Target: DUF7344 domain-containing protein from Halovivax

Target sequence: MPETVVDGDGSTVWRLLGEPRRHHVLRHLDDTGETTTADLSRAITEYCDGDDEQVRLALRHVDVPKLADADVLEYDPERDRIEPTPRVETLCAVLDAVDERLE

Starting nanobody, numbered sequentially along the chain rather than by an antibody scheme: QVQLVESGGRLVQTGGSLRLSCAASGDISGISDMGWFRQAPGKEREFVAAITVKDGYTYYADSVAGRFTISRDNAKNTVALQMNSLKPEDTAIYYCAAVKGSRALEDADYWGQGTQVTVSS

Backbone model:
Amino acid sequence: MPETVVDGDGSTVWRLLGEPRRHHVLRHLDDTGETTTADLSRAITEYCDGDDEQVRLALRHVDVPKLADADVLEYDPERDRIEPTPRVETLCAVLDAVDERLE
Amino acid sequence: QVQLVESGGRLVQTGGSLRLSCAASGDISGISDMGWFRQAPGKEREFVAAITVKDGYTYYADSVAGRFTISRDNAKNTVALQMNSLKPEDTAIYYCAAVKGSRALEDADYWGQGTQVTVSS
């Protein structure tokens, strides 16, 4: 099979945005920039099911890896450091457009 | 130098139950989280469940929440996955994973060899 480029295509974007928790992740990164999984968890837990530790587990083991694989953020596990890339702004613009249509 | 050994995978019927076990040995100090992933033929490996070693907090993939329970036996350094209400789409090789520090389980340094679960109609 020829290698396919899956990162950055439309279906990748919709898989990323299909989880509401990731919307809050993107908004927080757009607002604040660099963060940690602990700080990110505390910032978004009120919008999520579960307590802070469950949200932190979801971020570390599901959301951060998926977003990193799609070059939306860079993650340094040695420092627990999350850095947004310019794709955060792009994805937030998509979310804004969707929200405007649904209001 | 952590060795993970899964056991318990077998053929079960739809609606059935199965318990998987993962034993950790070797230099297990510093393991922070353990968990389960699964991979069906022709599909990407997907997250199933995670548990923190210190405090026992758990997290589940939406596809298994309410049906699967991850637990830890402190005395034996084992993690178990109780799987209830099994469906054909749960058919996969199930892998145990472990990490130290803040590392994500998807990128774990330590993986088991896998145990096959097959759910028939």
């Amino acid at each position: 099979m020829p290698e396919t480029v899956v990162d950055g295509d439309g279906s990748t974007v919709w898989r990323l945005l299909g989880e509401p928790r990731r919307h809050h992740v993107l908004r927080h990164l757009d607002d604040t920039g660099e963060t940690t999984t602990a700080d990110l968890s505390r910032a978004i837990t009120e919008y999520c099911d579960g307590d802070d530790e469950q949200v932190r587990l979801a971020l570390r083991h599901v959301d951060v890896p998926k977003l990193a694989d799609a070059d939306v953020l860079e993650y340094d596990p040695e420092r627990d450091r999350i850095e947004p890339t310019p794709r955060v702004e792009t994805l937030c613009a998509v979310l804004d457009a969707v929200d405007e249509r649904l209001e | 130098q952590v060795q993970l050994v899964e056991s318990g995978g077998r053929l079960v019927q739809t609606g059935g139950s199965l318990r998987l076990s993962c034993a950790a040995s070797g230099d297990i100090s510093g393991i922070s989280d353990m968990g389960w992933f699964r991979q069906a033929p022709g599909k990407e490996r997907e997250f199933v469940a995670a548990i923190t070693v210190k405090d026992g907090y758990t997290y589940y993939a939406d596809s298994v929440a309410g049906r699967f329970t991850i637990s830890r036996d402190n005395a034996k350094n084992t993690v178990a996955l109780q799987m209830n209400s099994l469906k054909p789409e749960d058919t996969a090789i199930y892998y145990c994973a472990a990490v130290k520090g803040s590392r994500a389980l998807e990128d774990a340094d330590y993986w088991g060899q896998g145990t096959q679960v097959t759910v028939s109609s």

All structures and binding outcomes here are computed by a model, not measured.

## Trial 1: positions 103 and 105

How does the nanobody respond to R103Q and L105R, both in CDR3?

Prediction: The pair is computed to be strongly unfavorable, and the starting design remains the incumbent, the best so far. Binder Arg103 only grazes the target, but Leu105 rests against target His61 and hydrogen-bonds to it through the backbone. The variant has no reliable pose; the charge introduced at 105 is one possible cause.

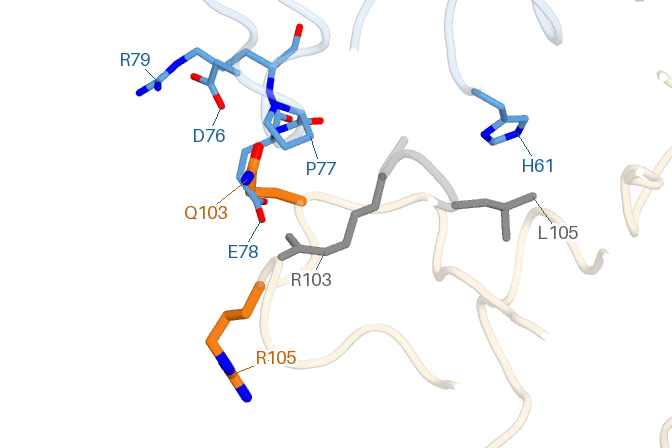
R103Q and L105R overlaid on the incumbent's pose near target His61 and Pro77, with old side chains gray, new ones orange and target residues blue. Here and below, any dashes link polar atoms that lie close in one sampled model; only those that persist from model to model count as bonds in the text.

## Trial 2: positions 57 and 105

What do Y57A in CDR2 and L105V in CDR3 do?

Prediction: The variant scores far below the incumbent and cannot be placed with confidence. Alanine removes the ring that binder Tyr57 lays against target Glu53, while valine is shorter than the leucine beside target His61. Either could cost close packing.

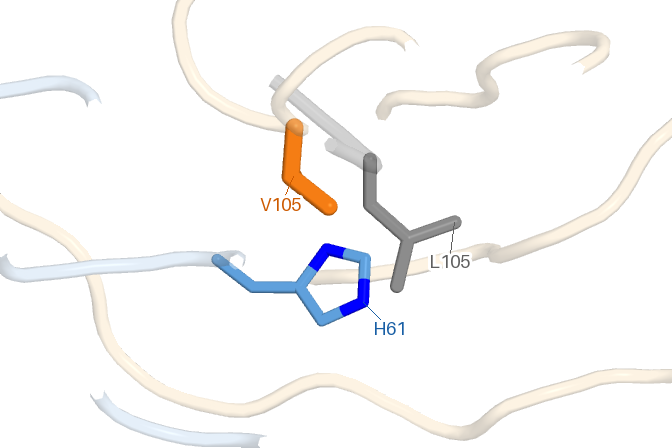
L105V beside target His61.

## Trial 3: positions 33 and 103

What follows from D33K in CDR1 together with R103Y?

Prediction: These mutations are computed to be highly unfavorable, leaving no dependable pose. Binder Asp33 forms a salt bridge with target Arg60, and both touches and hydrogen-bonds to target His61. Lysine would bring a positive charge toward that arginine, a plausible problem, although the tyrosine at the peripheral position 103 may contribute.

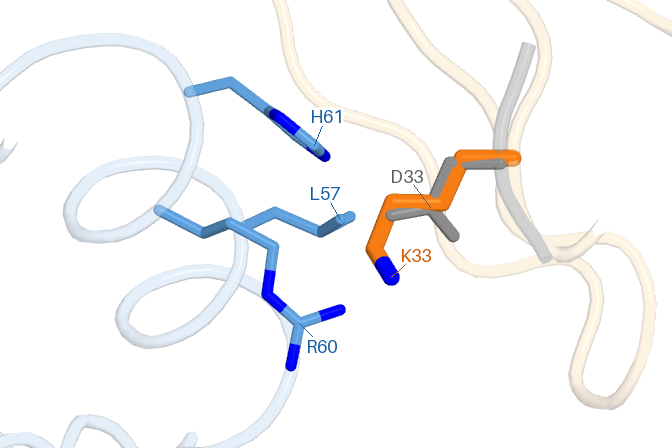
D33K overlaid on the incumbent's pose, with target Leu57, Arg60 and His61.

## Trial 4: positions 33 and 57

How does the combination of D33P and Y57V fare?

Prediction: It scores well below the incumbent, and its placement is uncertain. Proline cannot reproduce the side-chain bonds from binder Asp33 to target Arg60 and His61. Valine offers target Glu53 much less surface than tyrosine does.

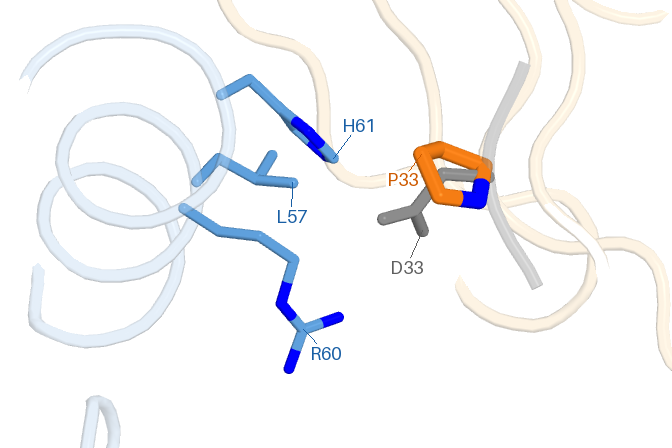
D33P superimposed on the incumbent's pose near target Arg60 and His61.

## Trial 5: positions 59 and 105

What happens when Y59F in CDR2 accompanies L105R?

Prediction: The result is computed to be very unfavorable, with no trustworthy pose. Binder Tyr59 hydrogen-bonds to target Arg21 and lies against target Leu57 and Ala58. Phenylalanine keeps the ring but lacks the hydroxyl. Since L105R also features in trial 1, the missing hydroxyl need not be the cause.

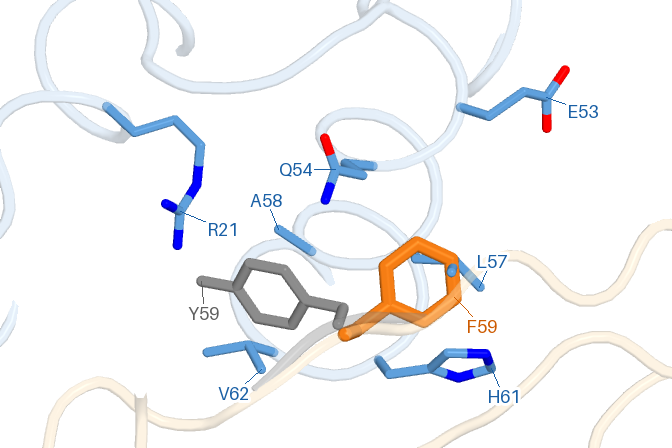
Y59F overlaid on the incumbent's pose, with target Arg21, Leu57 and Ala58.

## Trial 6: positions 102 and 106

Where do S102T and E106W, both in CDR3, leave the design?

Prediction: The variant scores below the incumbent. Binder Ser102 has a backbone hydrogen bond to target Tyr75, whereas Thr102 bonds to the backbone of target Pro77 instead. Trp106 keeps the glutamate's contact with target Pro65 and removes a negative charge near target Asp69. However, binder Phe47 loses touch with target His61, and the lost contacts may outweigh that relief.

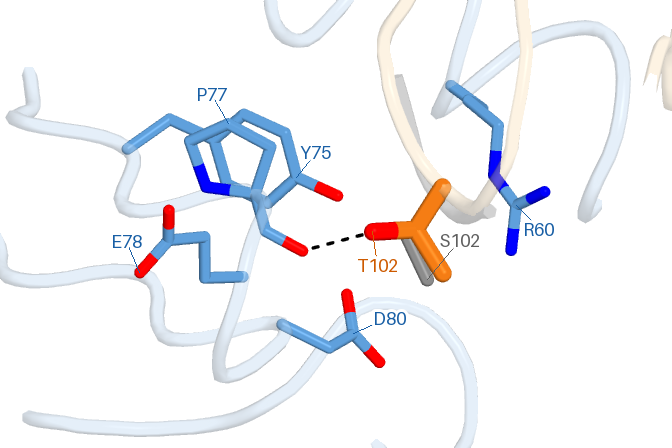
S102T among target Arg60, Tyr75, Pro77 and Asp80.

## Trial 7: positions 33 and 58

What is the effect of D33H with T58I in CDR2?

Prediction: Together they are computed to be sharply unfavorable, and the model finds no convincing pose. Histidine can hydrogen-bond, but lacks the negative charge that binder Asp33 presents to target Arg60. Binder Thr58 merely brushes target Gln54 and Leu57, so position 33 is the likelier explanation.

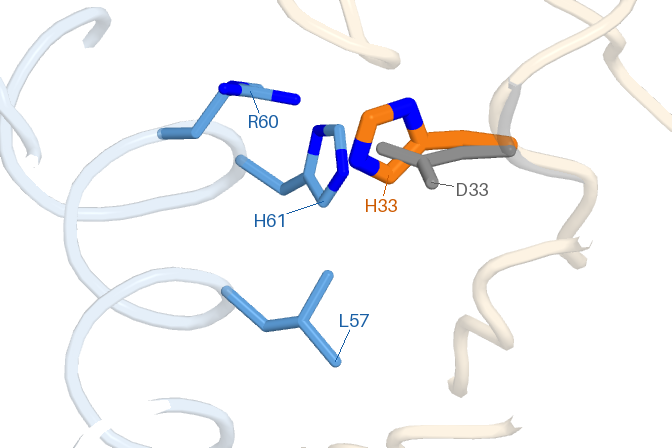
D33H placed on the incumbent's pose beside target Arg60 and His61.

## Trial 8: positions 102 and 104

What comes of S102N and A104T in CDR3?

Prediction: This variant scores far above the incumbent and replaces it. Binder Asn102 keeps the backbone hydrogen bond to target Tyr75, adds hydrogen bonds to target Arg60 and the Pro77 backbone, and nestles against target Arg60, Pro77 and Asp80. Where binder Ala104 made only glancing contact, Thr104 sits against target Arg60, Pro65 and Tyr75. The fuller fit seems to outweigh the loss of binder Asp33's salt bridge, though neither mutation can be credited alone.

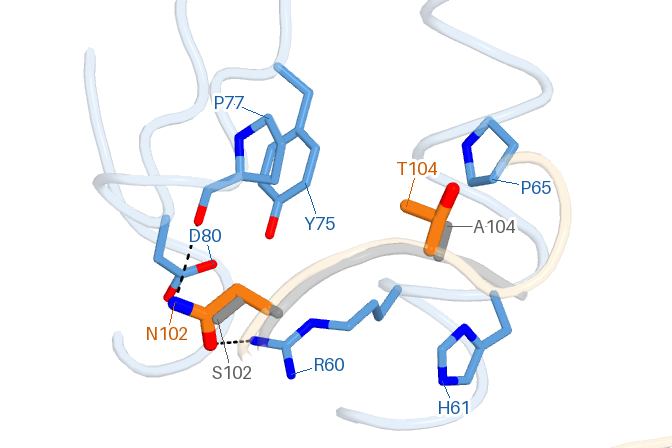
S102N and A104T with target Arg60, Pro65, Tyr75, Pro77 and Asp80.

## Trial 9: positions 54 and 106

With Asn102 and Thr104 carried forward, what do K54S in CDR2 and E106P do?

Prediction: They are computed to be favorable, and both join the incumbent. Binder position 54 has no lasting target contact before or after. Pro106 removes the like charge near target Asp69, keeps contact with target Pro65 and also meets target His61. Proline's compact ring may suit this spot and steady the loop, although the serine could also contribute.

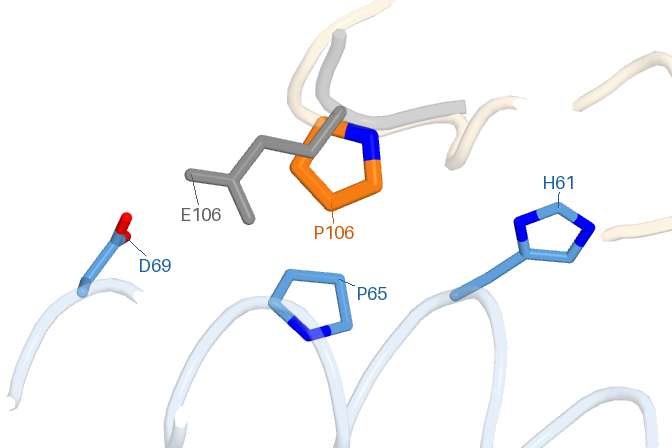
E106P near target His61, Pro65 and Asp69.

## Trial 10: positions 57 and 101

How does the design take Y57T along with G101Y in CDR3?

Prediction: It scores far below the incumbent, without a credible pose. Threonine gives up the aromatic surface next to target Glu53. Binder Gly101 just skims target Arg60, and a tyrosine there could crowd the interface or disturb a backbone shape that needs glycine.

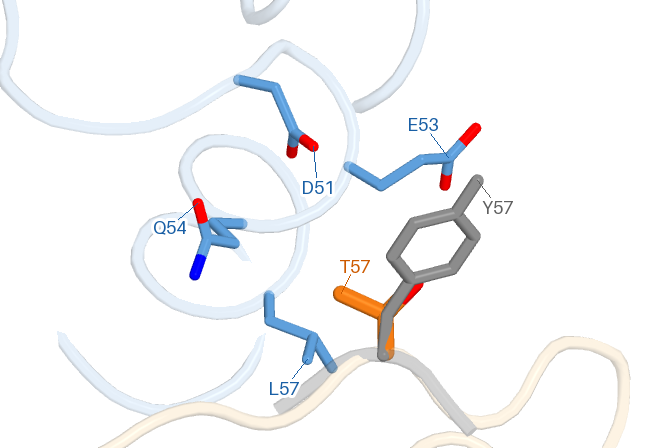
Y57T overlaid on the incumbent's pose near target Glu53, Gln54 and Leu57.

## Trial 11: positions 58 and 105

What results from pairing T58S with L105V?

Prediction: The pairing is computed to be strongly unfavorable, and the complex is too uncertain to inspect. Each mutation removes just one carbon, at binder Thr58 on the interface's edge and at Leu105 against target His61. The echo of trial 2 suggests that leucine's reach matters, but T58S may also be costly.

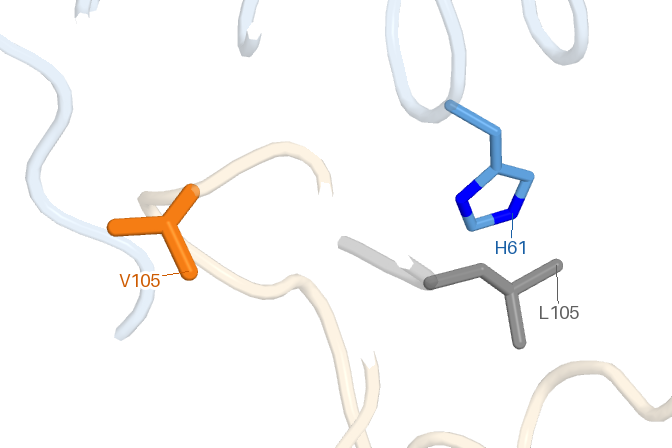
L105V superimposed on the incumbent's pose beside target His61.

## Trial 12: positions 59 and 105

How does Y59F fare in the company of L105H?

Prediction: The variant scores well below the incumbent and has no reliable placement. Binder position 59 again lacks the hydroxyl for target Arg21, while a flat, polar ring replaces the leucine at target His61. Arginine, valine and histidine all fit the inference that 105 prefers leucine's shape and nonpolar character, though none is tested alone.

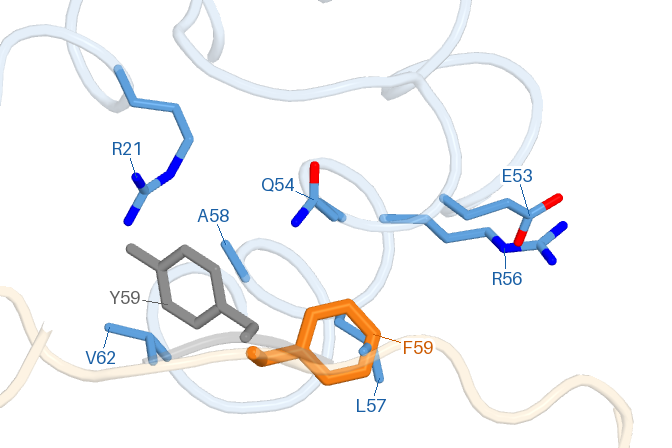
Y59F overlaid on the incumbent's pose, with target Arg21, Leu57, Ala58 and Val62.

## Trial 13: positions 33 and 102

What do D33I and N102Y do together?

Prediction: They are computed to be highly unfavorable, with the pose left unresolved. Isoleucine cannot supply binder Asp33's side-chain hydrogen bond to target His61. Tyrosine may be too large for the space that binder Asn102 occupies among target Arg60, Pro77 and Asp80.

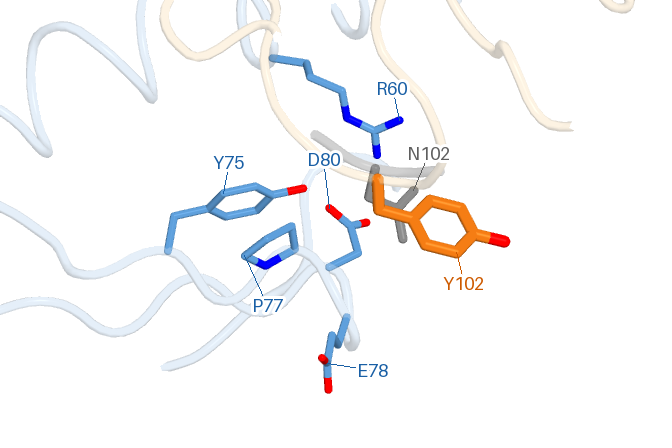
N102Y placed on the incumbent's pose among target Arg60, Tyr75, Pro77 and Asp80.

## Trial 14: positions 100 and 104

What is the outcome of K100E and T104P in CDR3?

Prediction: The variant scores above the incumbent, so both mutations are kept. Binder position 100 has no persistent target contact with either charge. Pro104 retains the threonine's contacts with target Pro65 and Tyr75 but gives up target Arg60. These contacts do not explain the gain; a stiffer loop is one possibility.

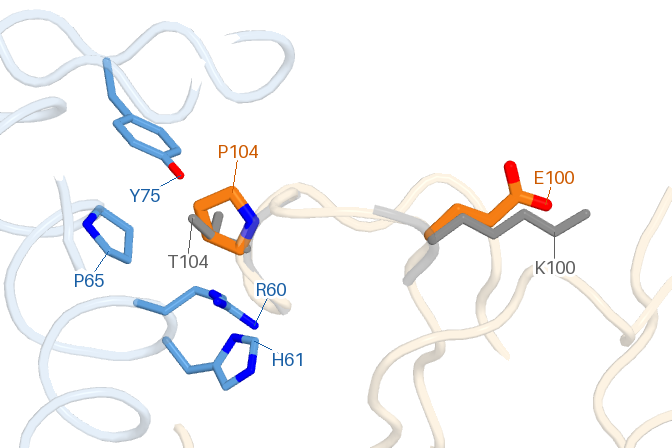
T104P and K100E, with target Arg60, His61, Pro65 and Tyr75.

## Trial 15: positions 50 and 99

What follows from A50G in CDR2 and V99P in CDR3?

Prediction: The change is computed to be very unfavorable. Both binder positions lose their faint contact with target His61. Binder Tyr57, Tyr59 and Asp62 gain contacts with target Leu57, His61 and Glu19, respectively. Yet Tyr59 loses its hydrogen bond to target Arg21 and its contact with target Val62, and binder Asn102 loses its backbone bond to target Tyr75. Ala50 and Val99 may therefore help position the residues around them.

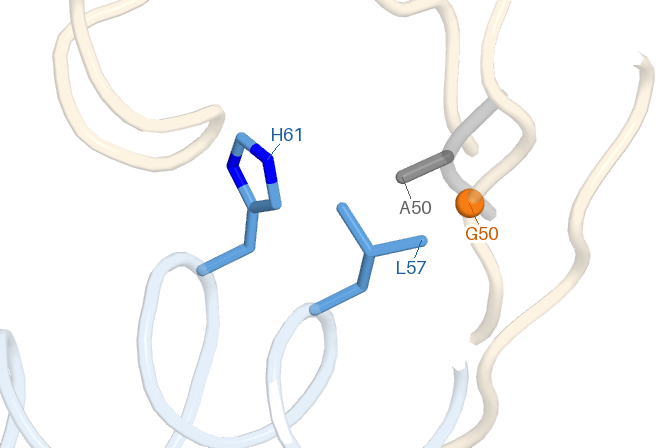
A50G near target Leu57 and His61.

## Trial 16: positions 57 and 106

How do Y57H and P106Y compare with the incumbent?

Prediction: They score far below it. Binder His57 still lies against target Glu53. Tyr106 touches target Pro65 but loses proline's contact with target His61, which binder Phe47 now meets. Such modest shifts do not fully explain the drop, but alongside trial 6 they suggest that a large aromatic ring suits 106 poorly.

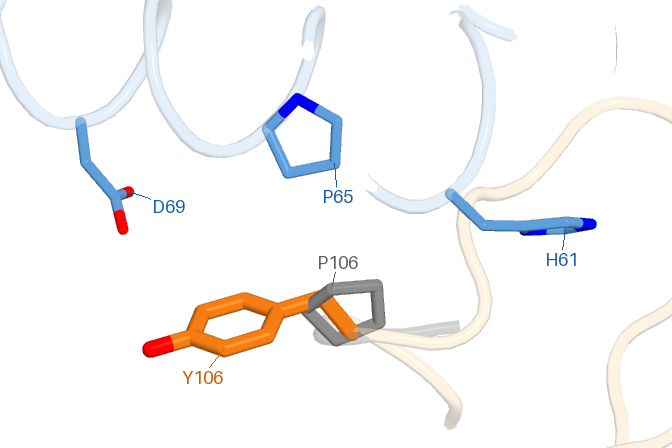
P106Y beside target His61, Pro65 and Asp69.

## Trial 17: positions 50 and 58

What happens with A50I and T58S, both in CDR2?

Prediction: This combination is computed to be sharply unfavorable. Binder Ile50 makes fuller contact with target His61 than alanine does, and Ser58, like threonine, only grazes target Gln54 and Leu57. The contacts offer no clear reason for the loss, and show that added contact does not guarantee better predicted binding.

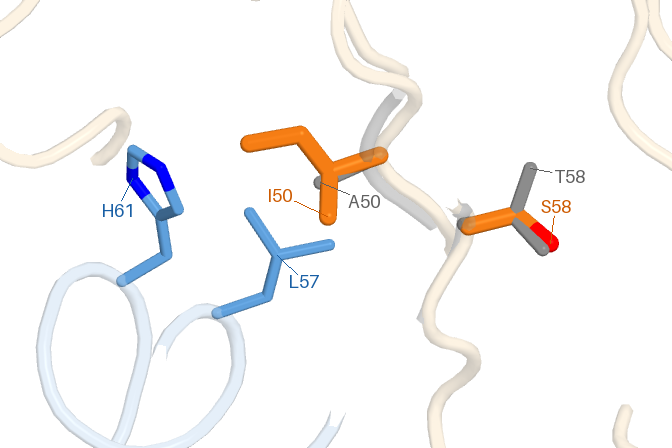
A50I and T58S with target Leu57 and His61.

## Trial 18: positions 33 and 106

Where do D33Y and P106L take the design?

Prediction: The variant lands with a score far below the incumbent's and no dependable pose. In the incumbent, binder Asp33 once more has its salt bridge to target Arg60, which tyrosine cannot form. Leucine remains nonpolar but lacks the rigid ring that binder Pro106 sets against target His61 and Pro65.

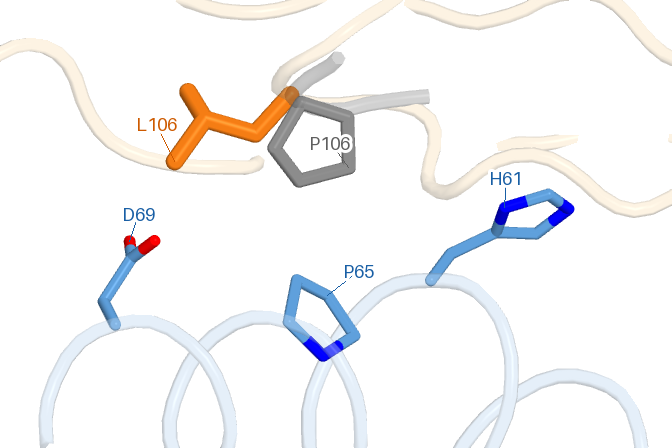
P106L overlaid on the incumbent's pose near target His61, Pro65 and Asp69.

## Trial 19: positions 59 and 104

What is the effect of Y59R combined with P104N?

Prediction: The mutations are computed to be strongly unfavorable, and no pose is convincing. Arginine at binder position 59 would bring a like charge toward target Arg21 and remove the ring lying on target Leu57, Ala58 and Val62. Asparagine would replace the nonpolar proline against target Pro65 and Tyr75 with a polar amide.

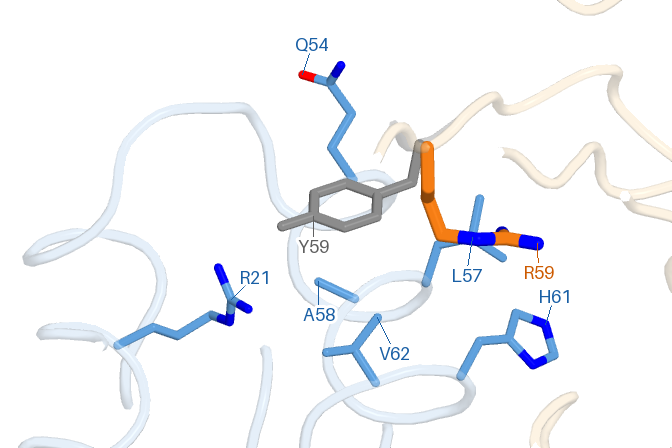
Y59R superimposed on the incumbent's pose, with target Arg21, Leu57, Ala58 and Val62.

## What this target wants from a binder

The best design overall comes from trial 14 and carries K54S, K100E, S102N, A104P and E106P relative to the start. It scores far above the starting nanobody, and its interface is predicted with confidence.

Final sequence: QVQLVESGGRLVQTGGSLRLSCAASGDISGISDMGWFRQAPGKEREFVAAITVSDGYTYYADSVAGRFTISRDNAKNTVALQMNSLKPEDTAIYYCAAVEGNRPLPDADYWGQGTQVTVSS

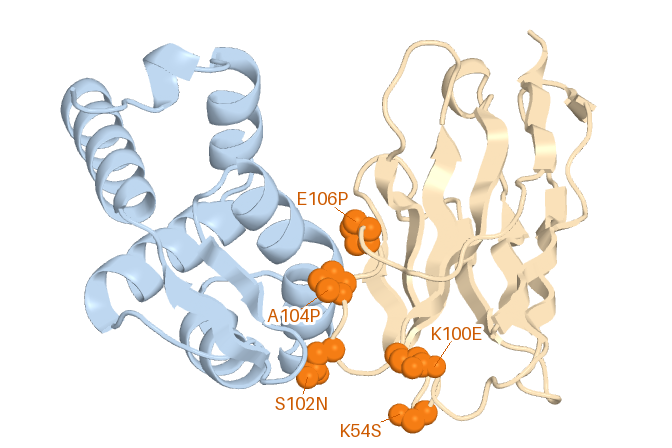
The whole final complex, with the target pale blue, the binder pale orange and side chains that differ from the start as orange spheres.

Because mutations always come in pairs, preferences at single positions are inferences. Around target Arg60 and His61, the predictions favor aspartate at binder position 33, for its charge and hydrogen bonding, and leucine at 105. Along the helical surface from target Glu53 to Val62, they favor keeping binder Phe47, Thr52, Tyr57 and Tyr59, with the last also hydrogen-bonding to target Arg21.

In CDR3, they favor a modest polar side chain at 102, asparagine, fitted against target Pro77 and Asp80. Compact prolines are favored at 104, against target Pro65 and Tyr75, and at 106, against target His61 and Pro65. Binder Ser54 and Glu100 accompany gains but have no steady contact to explain a preference.

The predictions argue against replacing binder Asp33, Leu105 or either contacting tyrosine, against positive charges facing target Arg21 or Arg60, and against bulky side chains at binder positions 101, 102 and 106. They also favor leaving binder Ala50, Thr58 and Val99 alone, light as their contacts are.